Mutating a minibinder against a cofactor biosynthesis protein

The target is the dinitrogenase iron-molybdenum cofactor biosynthesis protein.

Target sequence: MKKIAVSVDTDEGLKSPVSQHFGRCPYYVVVEVEADKIVANTVHKNPYAGSHQSGVMPEFIRSLGADVIISGGMGPRAIGFFQQLGIEPQTGVTGTVEEVVRRYIAGEAGGASPCGHSR

Starting minibinder: SEAERLKAKYLRLFERFKKVAKKGPNADDAELYRLAFEQIETLDRIEELEGEDKEFEDKHKEMMSILKEYLEKKKAAQ

Backbone model:
Amino acid sequence: MKKIAVSVDTDEGLKSPVSQHFGRCPYYVVVEVEADKIVANTVHKNPYAGSHQSGVMPEFIRSLGADVIISGGMGPRAIGFFQQLGIEPQTGVTGTVEEVVRRYIAGEAGGASPCGHSR
Amino acid sequence: SEAERLKAKYLRLFERFKKVAKKGPNADDAELYRLAFEQIETLDRIEELEGEDKEFEDKHKEMMSILKEYLEKKKAAQ
């Protein structure tokens, strides 16, 4: 069982488009994956979305039980921070939650090369 | 200026982060993570305005090192 949190722009679950704003996105979708299959998803309102101040709360992401955080945009310092917390960051993706999660699953299963390793 | 305001904010967050982290295993995890991430966002903004600054990059490395030690000590205490 793996839990994947995806920053999203709408509350449409697997159909929601991935947000370019991982900390100020209006929602996260938590997708549960078992044996390379999506088995559940839940939509969570981001309590920090409407802030006039900086509103990213990584503890909120941890509290969702996520093993992976997927967003369209995330800077290198944020990447390093999540790595230290033990949450695998994935960024630079576009598409719906379902599309990006299926690509993530396929990338984990796919073998030696696409994650920046030389062939 | 906006950059000067952000630098002052960053330095206040950095000092507060160190104070919270010094409490050891009794530190408030949520506060520590909040301070760390707010420093990251603030530094990213400073760099957008003025480019890289070695002094602030060194502080960022120090902050991340302190956080790493905190997490290791907390894990070892379980």

All structures and effects on binding described here come from computer prediction, not from laboratory tests.

The first variant combined Y33K, F37E and K68E. On the binder's second helix, Y33 had rested against target R62, and F37 against target F22, P58, A78 and F81. K68, on the third helix, had grazed target Q84. The result was a large predicted loss, and the complex could not be modelled reliably. Putting a charge where a phenyl ring had met nonpolar side chains was a likely cause.

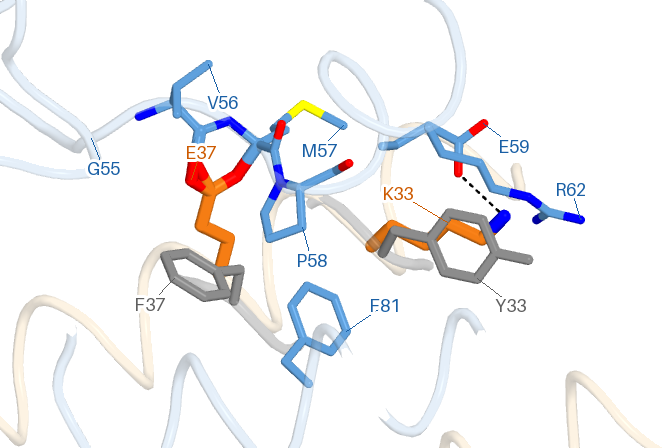
F37E and Y33K near target P58, R62 and F81, with old side chains gray, new ones orange and target residues blue. Here and below, any dashes link polar atoms that lie close in one sampled model; some don't hold up in repeat predictions, and the text doesn't count them.

Next came R34Q, L43R and E57V. R34 had no regular partner, while L43 lay against target R77 and E57 formed a salt bridge with it. This variant scored far below the starting design. Q34 only brushed target V56 and P58, V57 lost the bridge, and R43 placed its positive charge beside the target's arginine. Trading attraction for repulsion there probably hurt.

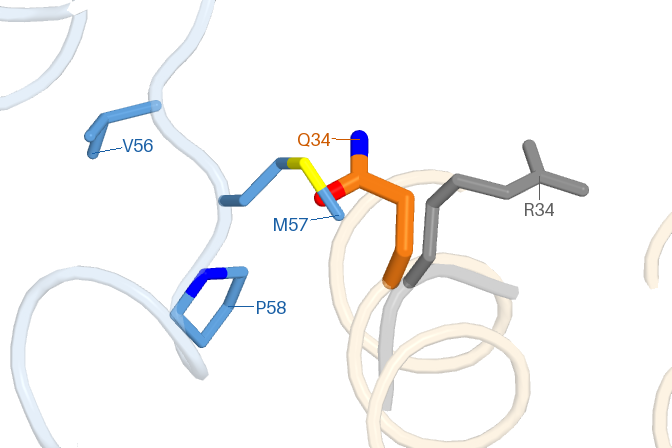
R34Q beside target V56, M57 and P58.

F37M and E41D changed the central phenylalanine and a glutamate that had skimmed target S54 and G55. The pair was predicted to be neutral, so the starting sequence remained the working design. M37 kept target F22 and F81 but lost P58 and A78, and D41 formed a salt bridge with target R24. Methionine may be an adequate nonpolar substitute, or the new bridge may have offset a cost.

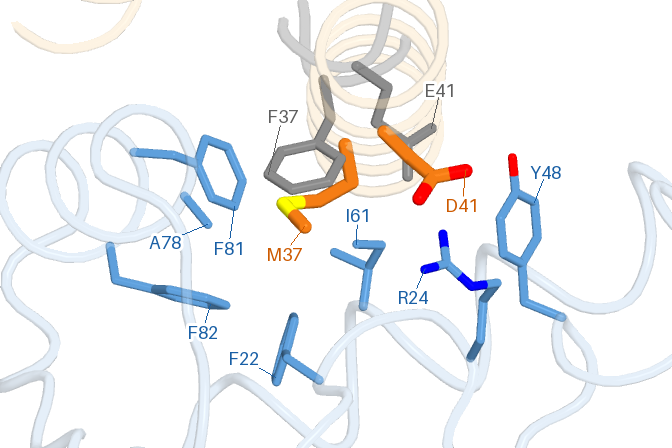
F37M and E41D with target F22, R24, A78 and F81.

Another variant joined Y33F, at the contact with target R62, to F37E and K68E, at the nonpolar patch and beside target Q84. Predicted affinity was much lower. F33 reached target E59, F81 and L85, and E68 still grazed Q84. E37 hydrogen bonded to the backbone of target V56 but left F22, A78 and F81. The shared failure with the first variant pointed to the two glutamates, with E37 the likelier culprit given its lost contacts.

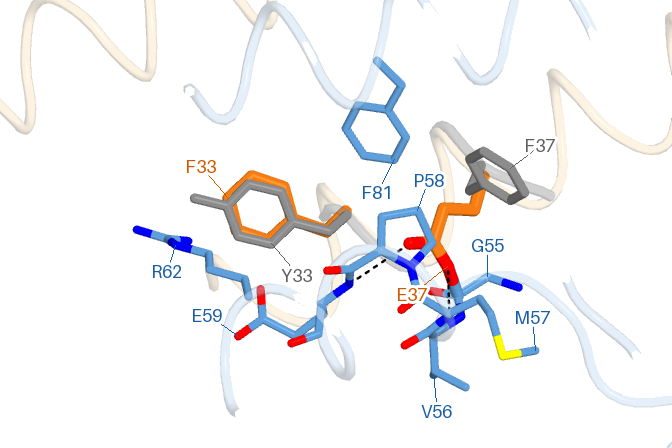
F37E and Y33F among target V56, P58, E59 and F81.

Y33M, L43R and L67V replaced side chains that had leaned on target R62, R77 and F81, respectively. Together they were predicted to be strongly deleterious, and no dependable binding arrangement emerged. Arginine at 43 may again have repelled target R77, and valine may have been too short to cover F81.

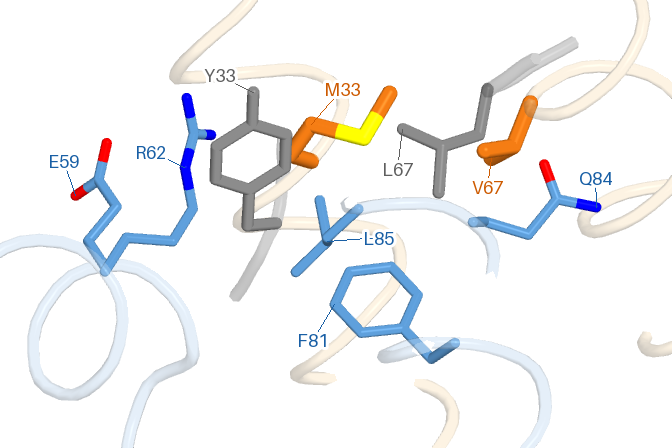
Y33M and L67V near target R62, F81 and L85.

Y33L, E38Q and L67F followed. Y33 had touched target R62 and L67 target F81, while E38 had no lasting contact. The variant scored above the starting sequence and became the working design. L33 lay against target E59, R62 and L85, F67 covered F81 and L85, and Q38 hydrogen bonded to the backbone of target S54. Binder D29 also gained a salt bridge with R62. Fuller nonpolar coverage and the new polar contacts could each have contributed.

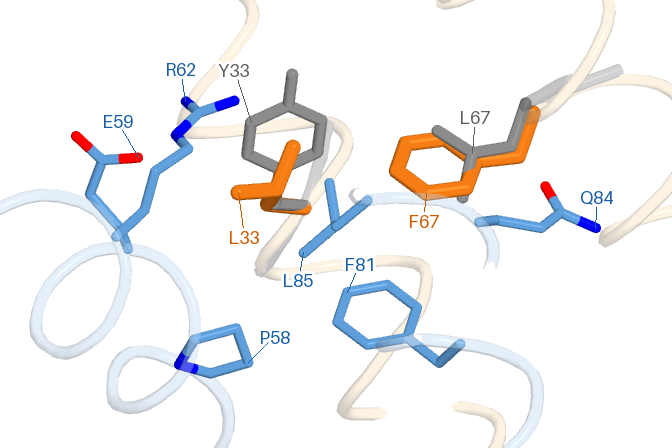
Y33L and L67F with target E59, R62, F81 and L85.

I40V, E47Q and M64I were then tried together. I40 had sat against target R77 and F81, and E47 had paired with R77. M64 had touched target F81 and Q84, with a backbone hydrogen bond to the latter. The predicted loss was large, and the binder's placement became uncertain. Glutamine cannot form the salt bridge, and branched isoleucine lacks methionine's reach, so either might have been responsible.

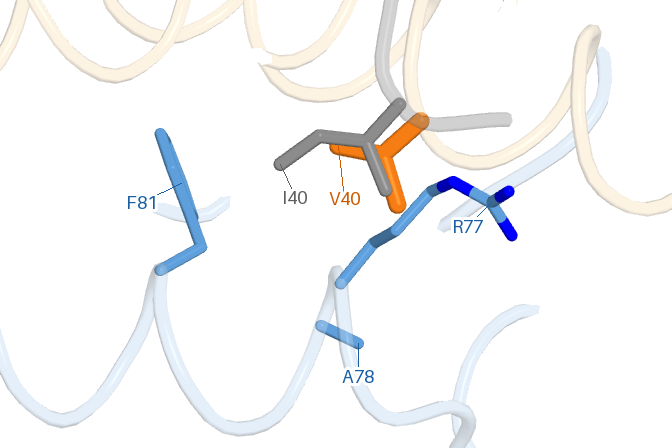
I40V beside target R77, A78 and F81.

A30V and G at position 36, or A36G, altered two alanines on the second helix. A30 had made no consistent contact, and A36 had touched target F81. The pair was predicted to be beneficial and was carried forward. V30 reached target E59, while G36 only skimmed F81. Elsewhere, binder Q38 hydrogen bonded to target S54 and binder M64 reached target G80. Glycine usually destabilizes a helix, but losing the methyl group may have let this one settle closer. The valine's added contact was another possible explanation.

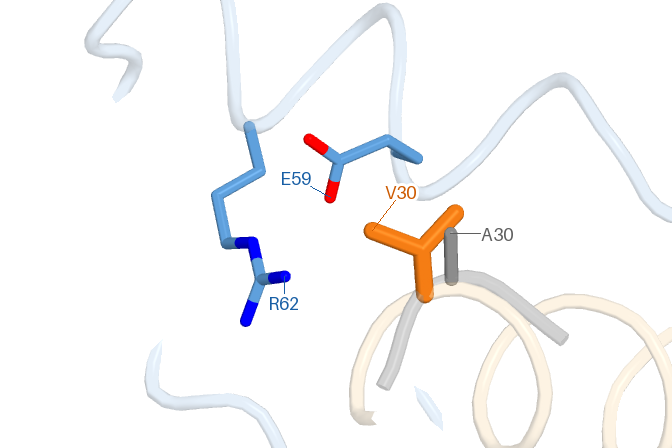
A30V near target E59 and R62.

E47G, E57A and K68D replaced two glutamates paired with target R77 and a lysine that now touched target Q84 and made a backbone hydrogen bond with it. Predicted affinity fell far below that of the working design. G47 and A57 made no regular contact, D68 touched Q84 without the hydrogen bond, and binder Q38 let go of target S54. Stripping negative charge from around R77 was probably a major cost.

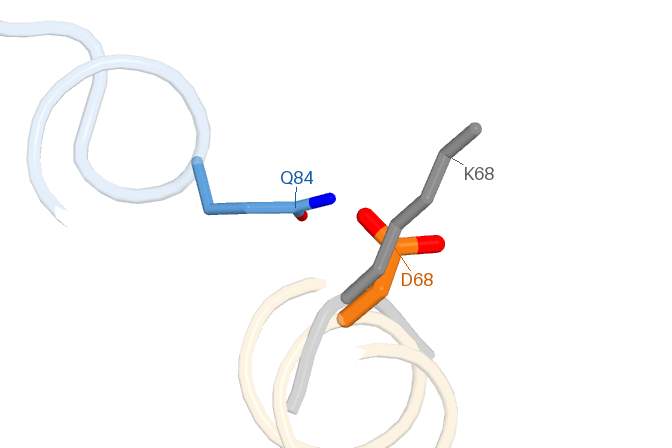
K68D beside target Q84.

E57V, M64Y and F67V all lay on the third helix. E57 had bridged to target R77, M64 had covered target G80, F81 and Q84, and F67 had met F81 and Q84. The outcome was a heavy predicted loss. Y64 touched R77 and F81 and hydrogen bonded to the R77 backbone, but both it and V67 lost Q84, and V57 only grazed R77. The new hydrogen bond apparently could not repay the missing salt bridge and packing.

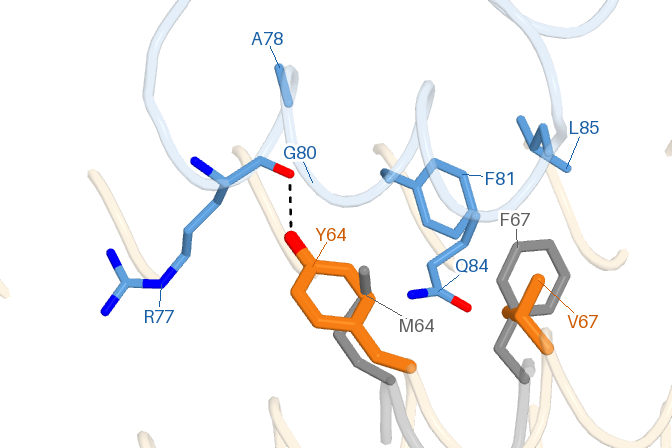
M64Y and F67V with target R77, F81 and Q84.

In D29E, Q38E and F67L, the outgoing residues were an aspartate paired with target R62, a glutamine hydrogen bonded to target S54, and the ring against target F81 and Q84. This variant scored below the working design. E29 kept its bridge but sat near the like charge of target E59, E38 lost the hydrogen bond, and L67 retained only F81. Reverting 38 and 67 to their starting residues thus gave up contacts, which may explain the decline.

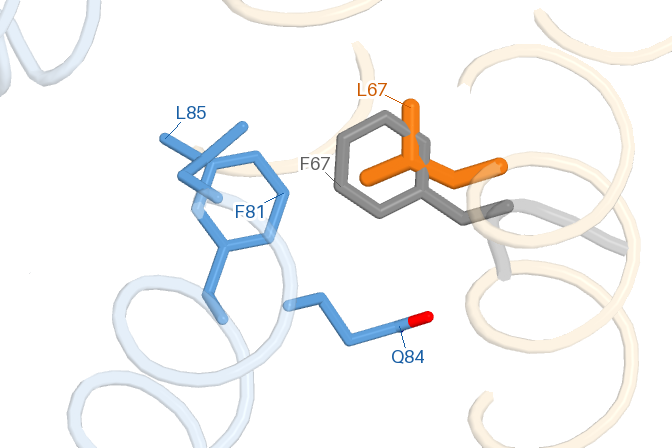
F67L near target F81, Q84 and L85.

G36I, F37V and Q38M changed consecutive positions. G36 had skimmed target F81, and Q38 had bonded to target S54. F37 had by now nestled among target F22, G55, M57, P58, A78 and F81. The combination was predicted to be highly deleterious. I36 and V37 touched only F81, M38 found no partner, and binder E41 lost a hydrogen bond to the G55 backbone. Valine was probably too small for the ring's space, and isoleucine may have pushed the helix outward.

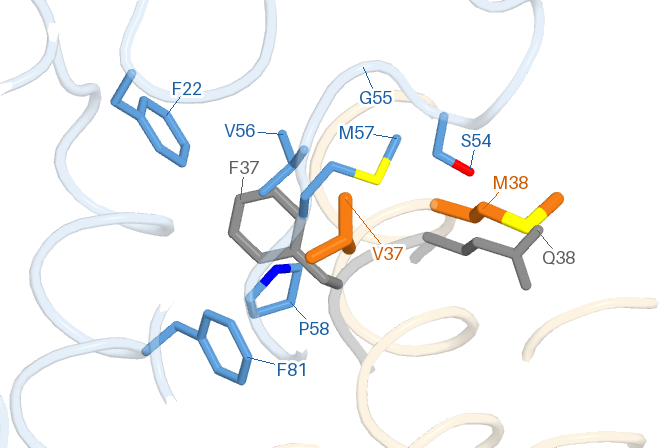
F37V and Q38M with target F22, S54, P58 and F81.

R34Y, G36Y and F67L came next. R34 had been lying along target G55 and V56, G36 close to target F81, and F67 against F81 and Q84. The variant scored far below the working design and gave no trustworthy model of the complex. A tyrosine in place of glycine could have crowded F81, though the other mutations could not be ruled out.

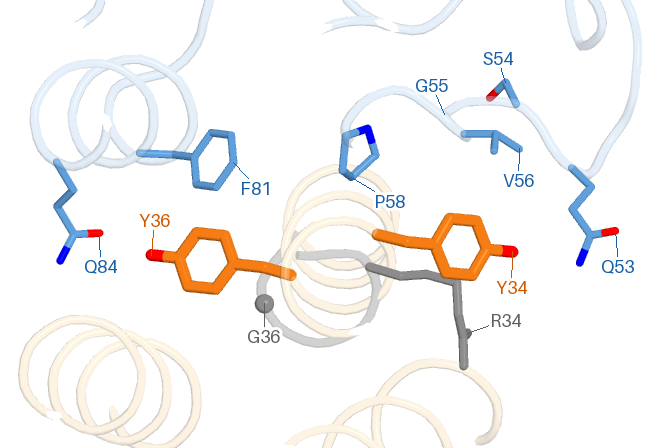
R34Y and G36Y near target G55, V56 and F81.

F37Q, E47W and F67T replaced both phenylalanines that met target F81, along with a glutamate paired with target R77. A large predicted loss followed, again with no reliable placement of the binder. Polar side chains probably suited the nonpolar surface poorly, and tryptophan offered the arginine no countercharge.

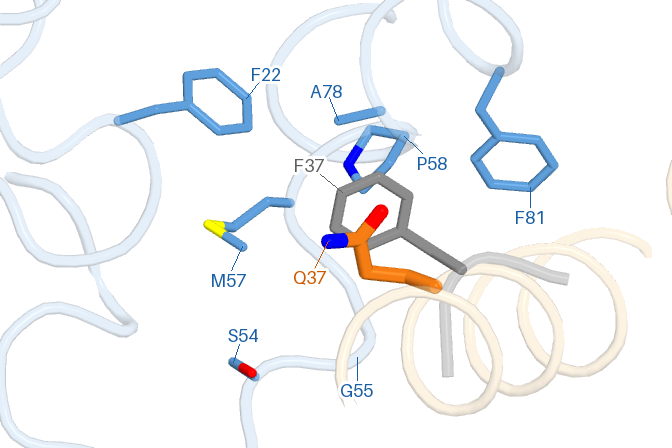
F37Q among target F22, P58, A78 and F81.

D29E, G36M and L43A altered the salt bridge to target R62, the glycine near target F81 and the leucine against target R77. Predicted affinity was far lower. M36 touched F81 and A43 still reached R77, but E29 lost its bridge. Binder R34 came away from target G55 and V56, and binder F37 from target A78. Every variant with a bulky residue at 36 had fared badly, which suggested limited room there, although none isolated that position.

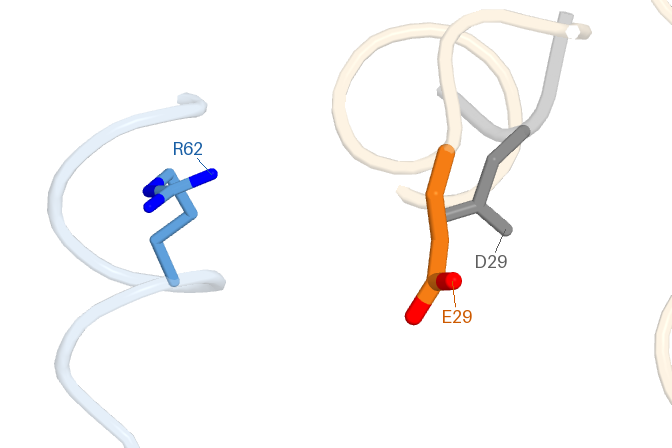
D29E beside target R62.

V30A and E47M replaced the valine against target E59 and a glutamate bridged to target R77. The pair was predicted to be deleterious. A30 still touched E59, and M47 lay against R77 with no charge to offer it. The missing salt bridge seemed the likelier cause, consistent with the other losses involving position 47, though the smaller side chain at 30 may also have mattered.

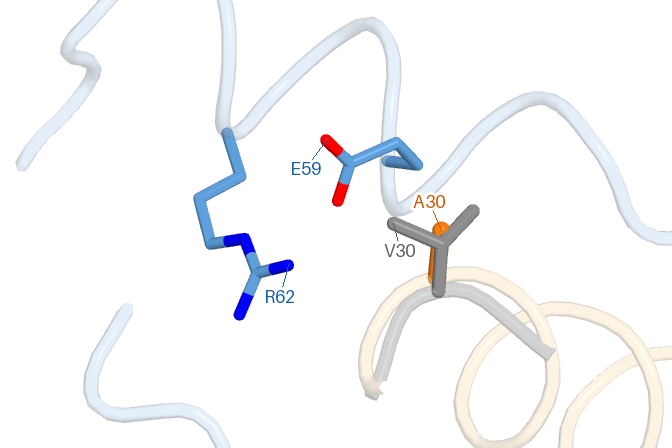
V30A near target E59 and R62.

I40V, D58A and H60F made up the next variant. I40 had touched target R77 and F81, H60 had rested on R77, and binder D58 had no regular partner. These mutations brought a predicted gain and were kept. V40 held its contacts and added target A78, F60 lay against R77, and A58 stayed out of contact. A phenyl ring can sit favorably against arginine, and alanine favors a helix more than aspartate does, but the contacts did not single out a cause. The result also suggested that I40V was not the main problem in its earlier combination.

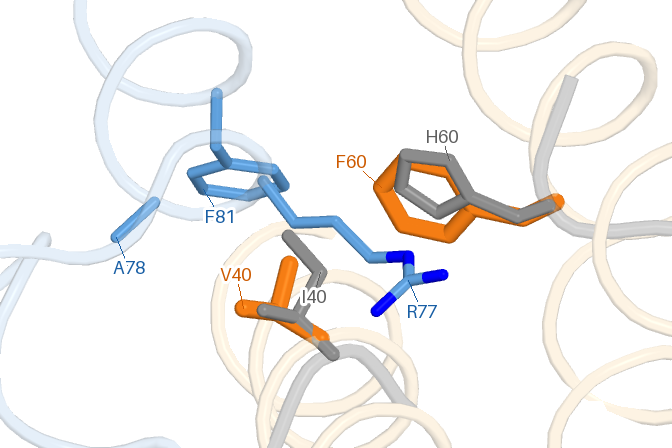
I40V and H60F with target R77, A78 and F81.

That variant was the best overall and scored far above the start, with a confidently modelled interface. It carried A30V, Y33L, A36G, E38Q, I40V, D58A, H60F and L67F.

Final sequence: SEAERLKAKYLRLFERFKKVAKKGPNADDVELLRLGFQQVETLDRIEELEGEDKEFEAKFKEMMSIFKEYLEKKKAAQ

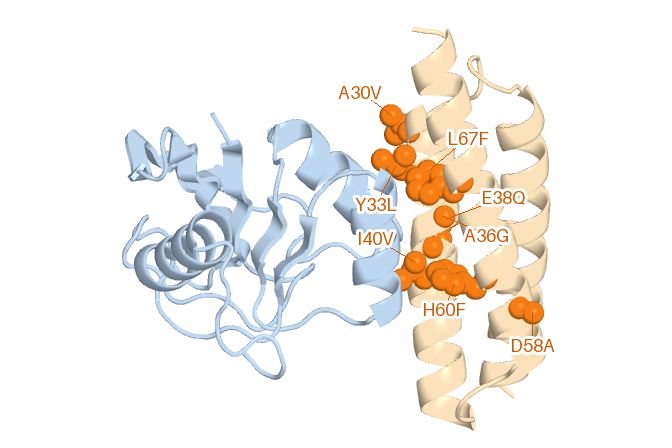
The final complex, with the target pale blue, the binder pale orange and side chains that differ from the start as orange spheres.

The predictions favor a binder that covers the target's nonpolar surface around F81. Binder position 37 suits a large hydrophobic side chain reaching target F22, P58 and A78, with phenylalanine retained and methionine tolerated in one pairing. Around it, the best design has L33, V40, M64 and F67, and very little bulk at 36.

At target R77, the predictions favor negative charges at binder positions 44, 47 and 57, with L43 and F60 alongside. At the edges, they favor D29 pairing with target R62, V30 against target E59, and Q38 hydrogen bonding to target S54.

Since mutations always came in groups, the cautions are inferences. The predictions argue against polar or small residues at binder position 37, bulk at 36, short side chains at 67, a positive charge at 43, and removing the glutamates that pair with target R77.